# A nanobody against an archaeal RNA methyltransferase

The starting design is a nanobody of 122 residues that has no well-defined placement on its target, ribosomal RNA large subunit methyltransferase E from Archaea. All structures and binding effects described here are computational predictions, with no experimental measurement behind them.

Target sequence: MRKHRVLGDHFYKRAKKLGYLSRAAFKLEDIQRKFRVIRKGVTVLDLGAAPGGWTQVSLGYVGKHGKVISVDLSPVKVDAPNLVKIQADITSPETIEKIKKHAEKVDVVLSDAAPHLSGIWEYDIVKHMELAEAAYNIACKLLSPGGNIVIKLFEGGEEVQAFITKVRRRFRRVSIYRTKATRKHSREMYLIGIGYSP

Starting nanobody: QVQLVESGGGSVQAGGSLRLSCAASGSISSFDAIGWYRQAPGKQRELVAAIINGWIIIYADFVKGRFTISRDNAKNTVYLQMNSLKPEDTAVYYCKALEAVSPGSDEVYEYWGQGTQVTVSS

Predicted complex (target, then binder):
Amino acid sequence: MRKHRVLGDHFYKRAKKLGYLSRAAFKLEDIQRKFRVIRKGVTVLDLGAAPGGWTQVSLGYVGKHGKVISVDLSPVKVDAPNLVKIQADITSPETIEKIKKHAEKVDVVLSDAAPHLSGIWEYDIVKHMELAEAAYNIACKLLSPGGNIVIKLFEGGEEVQAFITKVRRRFRRVSIYRTKATRKHSREMYLIGIGYSP
Amino acid sequence: QVQLVESGGGSVQAGGSLRLSCAASGSISSFDAIGWYRQAPGKQRELVAAIINGWIIIYADFVKGRFTISRDNAKNTVYLQMNSLKPEDTAVYYCKALEAVSPGSDEVYEYWGQGTQVTVSS
């Protein structure tokens, strides 16, 4: 009991002392400490997972008896006995069936997926919304009742607000959060959905 | 005091392989993390690969599937299998371990090996 809890709580600090300085890992650690979206023993689906910052944090929190399914077009640079790595495009319709080969339902859906940013915010926001919608579609199909989501968003626009309103109808609690690792001038934020009601 | 002793370094042609070993004087199952670092001349020491909590493996981006970290608890030894070696892999390779001061503590003891030289010729 205590040893498993300690492993989950301390995984990130150990990785940091080894010189692992992924900003992505910092972001999920901050979200997890505030919202506790991942519990020991659950199944986590990590969308847009490469190179693996959120995957490794998730593994620390689910423990040896949980499961992580990572999805990306690029290689995930993490290994563990309870990690399944799927090379796939999260916007592709076949991706859900590839995930289902490894789990019928999941308890947590995470997405830190982002497009290459052009620097033109009108263009970048459209590309980012495509990825957020894809992640949410996968969550609606695969998330267990009572499950949680974390989806990366960018601040601004009527489409982002409409998306948040849509998601709010299906979760007991929804929060919009900027992590402590977010750069001062970034529009980056995270939608945190707790308690899925299909 | 835990001692870490690296071995297996040497010279090899590009495309070749080496296996590094890190022997610990105590049980490696007690370490919260153990892994490999390297330092090329004029560069900062950088993480290569690590085993965290005994079962989560991470690799640096530059490894690109060429290296594999593993362990043998019975021999208290951690290995780095290095394949498809390139001249830019030339460095001193160090073993590092972290051991929690007490269960649940954020504080750790850090242990370093002396290093082993790897030289890759073009």

Residues are numbered sequentially along each chain, without an antibody numbering scheme. Mutations are always in the binder. Each candidate is made from the working design, the best one so far, and compared with it.

## CDR2 and the target surface from L18 to P81

I52R+I57M, both in CDR2, is predicted to strengthen binding to the target. The binder now takes up a definite position. Its R52 hydrogen-bonds to the backbone of target L18 and lies against target Y20, while its M57 rests on target D79 and pairs with it backbone to backbone. Arginine offers reach and hydrogen-bond donors that isoleucine lacks, which may help locate the loop, although the two mutations cannot be credited separately. This candidate becomes the working design.

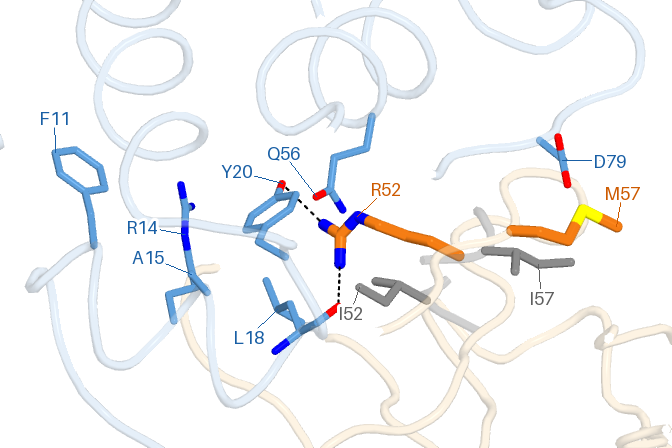
I52R+I57M near target L18, Y20 and D79, with old side chains in gray, new ones in orange and target residues in blue. Each close-up shows one of several predicted models, with close polar atoms joined by dashes; only those that persist from model to model count as bonds in the text.

The predicted consequence of A33V+W55A+I56V+Y109K is greatly weakened binding. In the working design, W55 covers target G63, K64 and A80, and I56 sits against target L59. Binder A33 in CDR1 has no steady partner, and Y109 in CDR3 only grazes target K3. The candidate loses its defined placement, perhaps because two neighboring CDR2 side chains shrink at once, and is set aside.

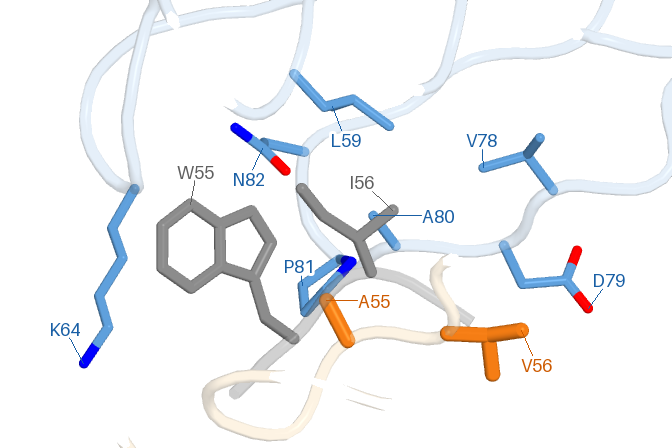
W55A+I56V near target L59, K64 and A80, with the candidate overlaid on the earlier pose.

The likely effect of R52Y+I56F+I58V+Y111Q is that binding gets much weaker. No reliable pose remains. The mutations replace the arginine that bonds to target L18, enlarge the side chain on target L59 and shorten I58, which fits against target L21, Q56 and V78. They also replace Y111, the binder's contact with target M1. Any of these could contribute.

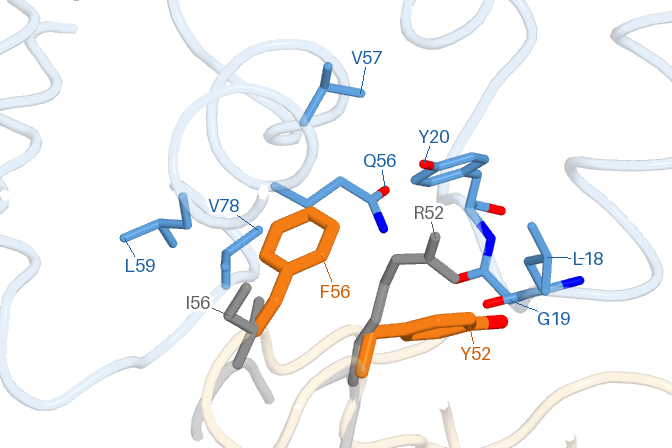
R52Y+I56F superimposed on the earlier pose, beside target L18, Y20 and L59.

With W55Y, predicted affinity goes up. Tyrosine keeps the tryptophan's contacts with target G63 and K64, lies against P81 in place of A80, and adds a hydrogen bond to the backbone of target L59. The site appears to suit an aromatic ring with a polar tip that can reach the main chain. Y55 is carried forward.

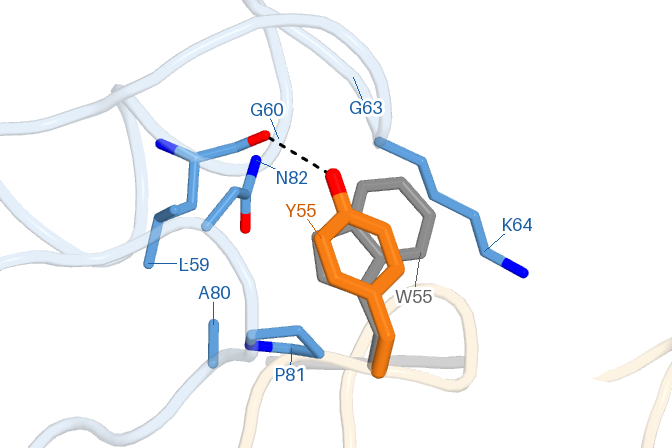
W55Y among target L59, G63, K64 and P81.

For Y55N+I56V+Y59L+D106P, the computed call is much worse. The candidate has no settled position. Asparagine is polar but probably too short to stand in for Y55, and valine offers target Q56 and L59 less surface than I56 does. Binder Y59, which pairs its backbone with target K77, and D106, which forms a salt bridge with target R33, change as well, so the loss has no single identifiable cause.

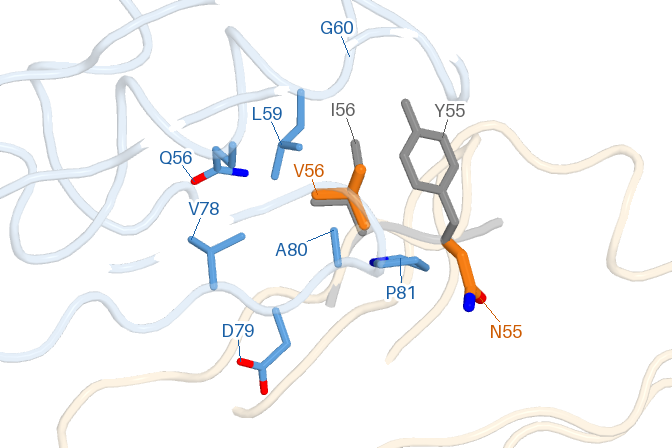
Y55N+I56V near target Q56, L59 and P81, shown on the earlier pose.

## CDR1, CDR3 and the target helix bearing R14, K17 and L18

L98I, in CDR3, is predicted to leave binding about as it is. Isoleucine rests on target L18 just as leucine does, and binder D106 picks up a contact with target R14. Rearranging the branches of this hydrophobic side chain seems to matter little, and the working design keeps L98.

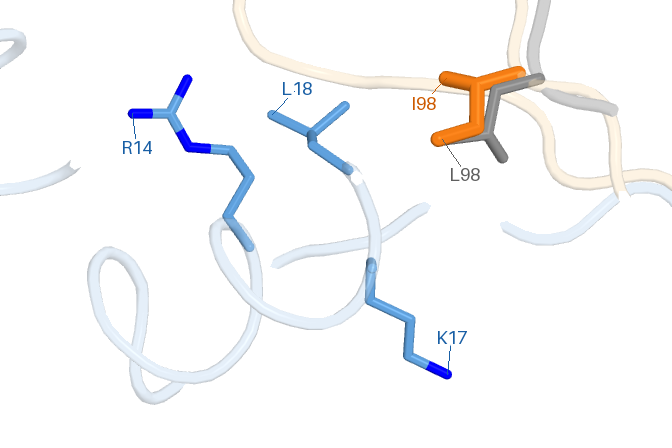
L98I beside target R14, K17 and L18.

The modelled consequence of A33V+I34L+D106Q+E110Q is greatly strengthened binding. In CDR1, V33 just reaches target L18, where alanine had no steady contact, and position 34 still has no steady partner. In CDR3, Q106 gives up the salt bridge with target R33 and hydrogen-bonds through its backbone to target R14. Q110 loses the salt bridge with target R2 and only brushes K17. Binder L47 also leaves target G19, and Y59 loses its backbone bond to target K77.

With so much lost, the contacts do not readily explain the gain, though they suggest that those salt bridges are dispensable. All four mutations enter the working design.

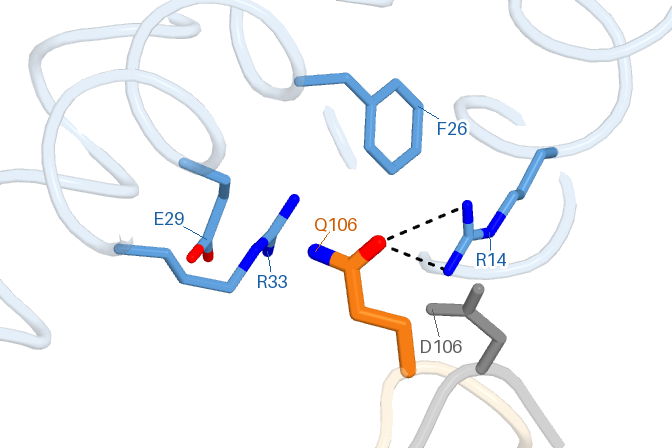
D106Q near target R14 and R33, with the old binder overlaid on the new pose.

The expected effect of the reversion V33A is that binding gets much weaker. Alanine actually packs against target L18, but the whole pose shifts. Binder Q3 and L4 meet target M1, and Y37 meets L18. Meanwhile CDR3 loses the bond from K96 to the backbone of target K17, the bond from Q106 to target R14 and the packing of V108 on target L18. Valine evidently matters more than its light contact suggests, possibly by holding the loops in register, and it stays.

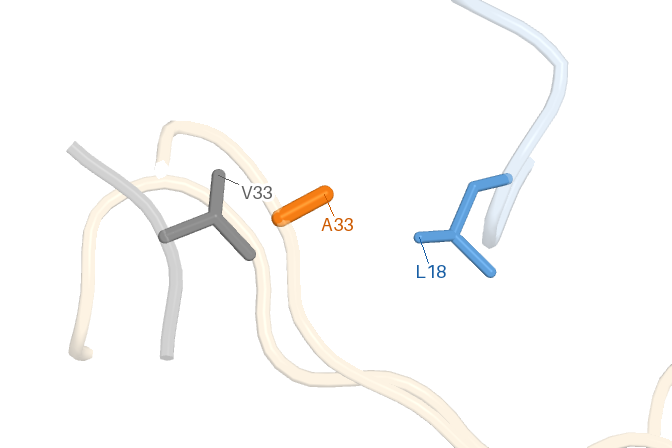
V33A next to target L18.

With V33A+S105F+Q106G, predicted affinity falls sharply. Binder S105 has no steady contact to lose, and Q106 bonds to target R14 through its backbone, yet the candidate has no dependable placement. Since V33A is damaging by itself, this result says little about the two CDR3 mutations.

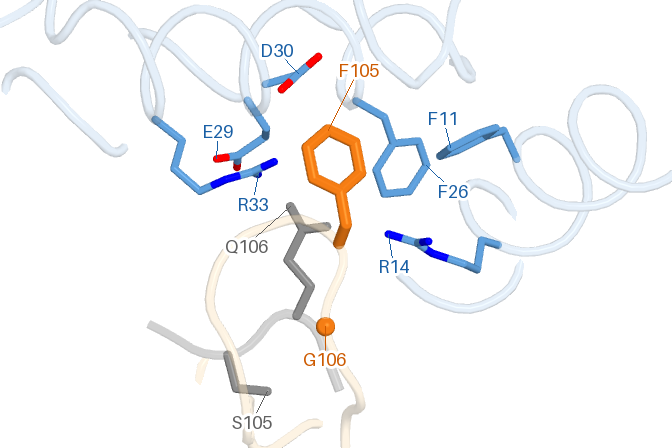
S105F+Q106G near target F11, R14, F26 and R33.

For R52W+Y59W+L98S+Q110T, the computed call is worse. W52 keeps the hydrogen bond to the backbone of target L18 and spreads over target G19, Y20, Q56 and G60. W59 turns a faint contact into packing along target K77, V78 and D79, with a backbone bond to K77. In CDR3, S98 leaves target L18 and barely reaches K17, while T110 has no steady partner.

Elsewhere, binder V33, Y55 and K96 gain contacts with target G19, A80 and K16 respectively. However, Y55 loses target G63 and P81, and M57 no longer packs on target D79. The bulky rings may unseat their CDR2 neighbors, but no mutation is isolated here, and none is carried forward.

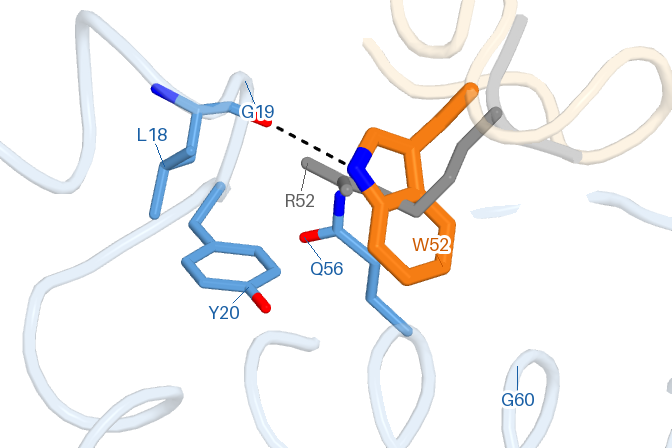
R52W among target L18, G19, Y20, Q56 and G60.

S105F+Q106G+Q110E is predicted to strengthen binding to the target. Where serine had no steady contact, F105 lies against target F11, F26, E29, D30 and R33, a patch offering aromatic rings and the carbon stems of charged side chains. G106 keeps the backbone bond to target R14, and binder G104 adds another, perhaps helped by the flexibility of glycine. E110 touches target K17 as lightly as glutamine did. The contrast with the earlier candidate carrying F105 and G106 points toward V33A as the problem there, although position 110 also differs. This becomes the working design.

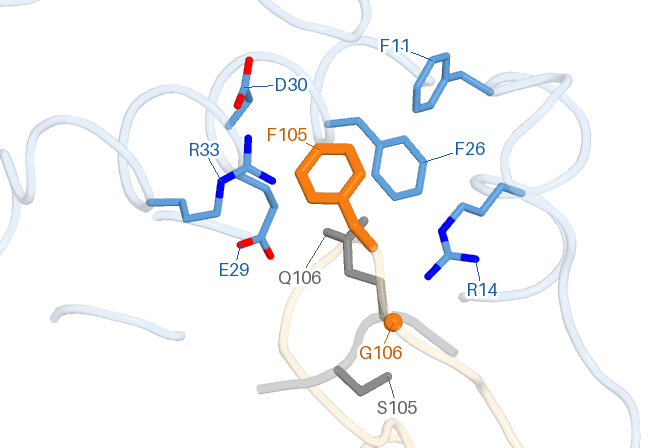
S105F+Q106G beside target F11, R14, F26, E29, D30 and R33, with the old binder placed on the new pose.

The predicted consequence of V33A on this background is greatly weakened binding. The only contact seen to go is the light touch of valine on target L18, too little to explain so large a loss. A structural role for the branched side chain remains a plausible inference, and V33 is retained.

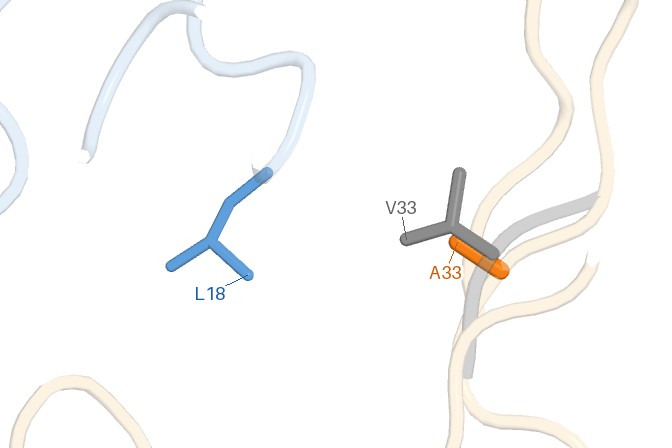
V33A and the nearby target residue L18.

## CDR2 and CDR3 across the interface

The likely effect of Y55R+F105L+Y109N is that binding gets much weaker. The binder no longer settles in one place. Y109 has no steady target contact, but Y55 bonds to the backbone of target L59 and covers G63 and K64, while F105 occupies the patch around target F11. Removing a ring from each of these separate sites may be more than the interface tolerates.

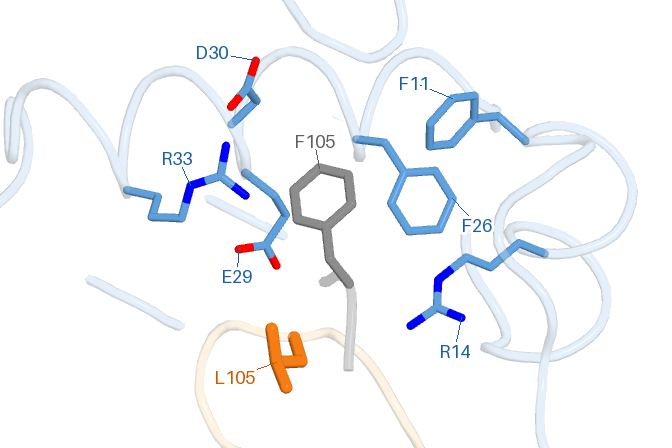
F105L near target F11, F26 and R33, with the candidate superimposed on the earlier pose.

With Y55M+Y59G+E110D, predicted affinity drops steeply. Again no reliable pose emerges. Methionine has neither the ring nor the hydroxyl that Y55 presents near target L59. Binder Y59 and E110 only skim target D79 and K17 respectively, but glycine at 59 could also loosen the binder's own strand, so the cause remains uncertain.

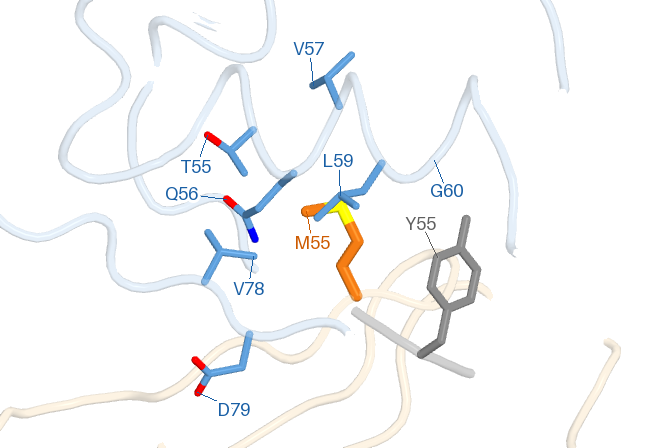
Y55M near target L59 and G60, overlaid on the earlier pose.

For I56Y+K96R, the computed call is much worse. Binder I56 fits against target Q56 and L59, and K96, at the base of CDR3, donates a hydrogen bond to the backbone of target K17. Both replacements are bulkier, and the defined placement disappears. Crowding at either site is possible, even though arginine preserves the charge of lysine.

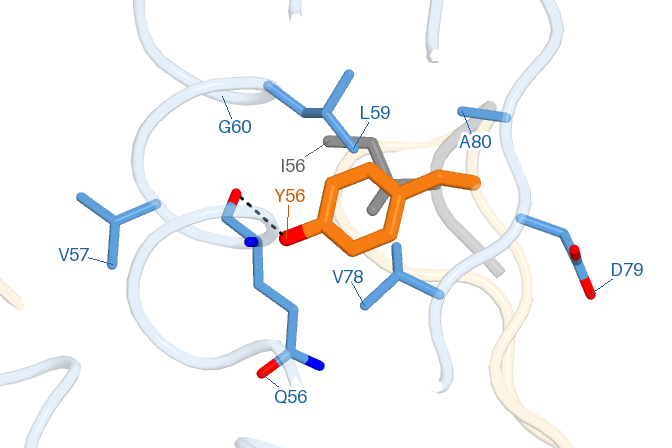
I56Y beside target Q56, L59 and V78.

N53A, in CDR2, is predicted to leave binding essentially unchanged. Asparagine only grazes target G60, and alanine has no steady contact, so this side chain seems to contribute little. The working design keeps N53.

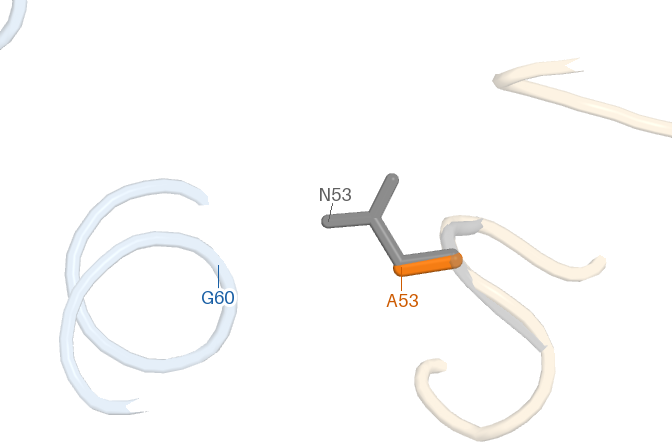
N53A near target G60.

The modelled consequence of L98S is strengthened binding. Serine gives up the leucine's packing on target L18 and forms a hydrogen bond to the backbone of target K17. Binder V33 and A100 now pack on L18, and R52 gains a hydrogen bond to target Y20, while F105 loses target F26, E29 and D30. A small polar residue may let the neighboring loops close around L18 in a way that leucine and isoleucine do not. The earlier candidate containing S98 lacked the bond to K17 and carried other mutations, so the benefit may depend on context. S98 joins the working design.

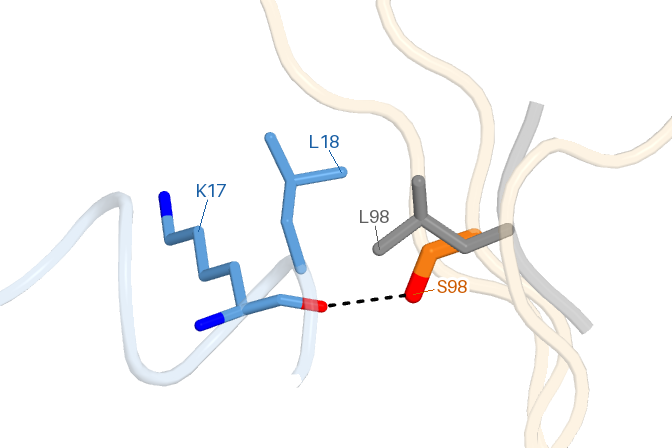
L98S beside target K17 and L18.

The expected effect of R52W+N53T+I58Y+G104E is that binding gets much weaker. The candidate has no well-defined pose. It replaces the arginine that bonds to target L18 and Y20, puts a large ring where I58 fits against target G19, L21 and V78, and adds a charged side chain at G104, whose backbone bonds to target R14. The peripheral N53 is a less likely cause, but the effects cannot be separated.

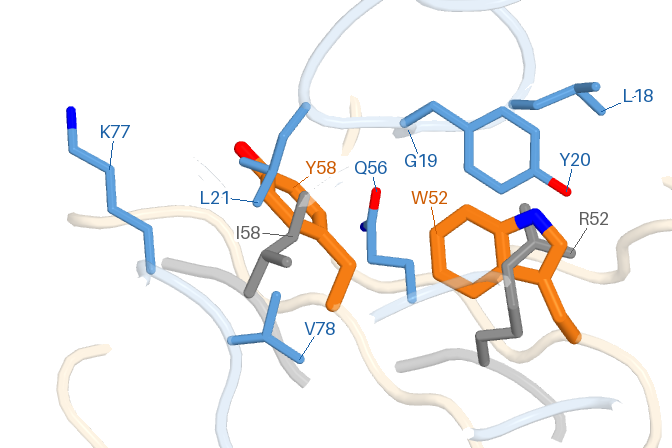
R52W+I58Y near target L18, Y20, L21 and V78.

## What the target asks of a binder

The best design overall is the working design that took up L98S. It differs from the start by A33V+I34L+I52R+W55Y+I57M+L98S+S105F+D106G, and is predicted to bind far better, with a well-defined interface.

Final nanobody: QVQLVESGGGSVQAGGSLRLSCAASGSISSFDVLGWYRQAPGKQRELVAAIRNGYIMIYADFVKGRFTISRDNAKNTVYLQMNSLKPEDTAVYYCKASEAVSPGFGEVYEYWGQGTQVTVSS

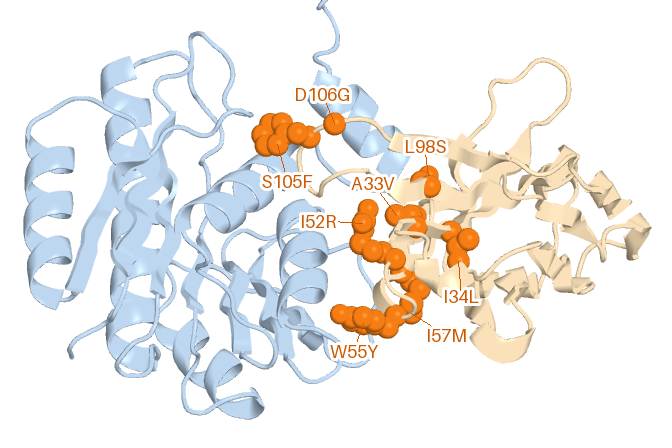
The whole final complex, with the target in pale blue, the binder in pale orange and side chains that differ from the start as orange spheres.

The predictions favor a binder that surrounds target L18 with modest hydrophobic side chains and hydrogen-bonds to the backbone nearby. Binder V33, A100 and V108 supply the packing, K96 and S98 bond to the main chain of target K17, and R52 bonds to target L18 and Y20. Single mutations support valine over alanine at 33 and serine over leucine at 98.

In CDR2, they favor tyrosine over tryptophan at 55, where it bonds to target L59 and covers G63, K64 and P81. Isoleucines at 56 and 58 fit the surface formed by target G19, L21, Q56, L59 and V78. Binder M57 pairs its backbone with target D79, and framework D61 forms a salt bridge with target K77. In CDR3, the favored arrangement presents the backbone of S102, G104, F105 and G106 to target R14, with the ring of F105 against target F11 and K180.

The clearest thing to avoid is alanine at 33. Replacing R52 with an aromatic residue, removing the ring at 55 and resizing I56 or I58 also accompany weaker predicted binding, though only in combination with other mutations. Position 53 tolerates alanine, and the early salt bridges to target R2 and R33 need not be preserved. On this target, the predictions reward well-seated loops and backbone hydrogen bonds more consistently than added bulk.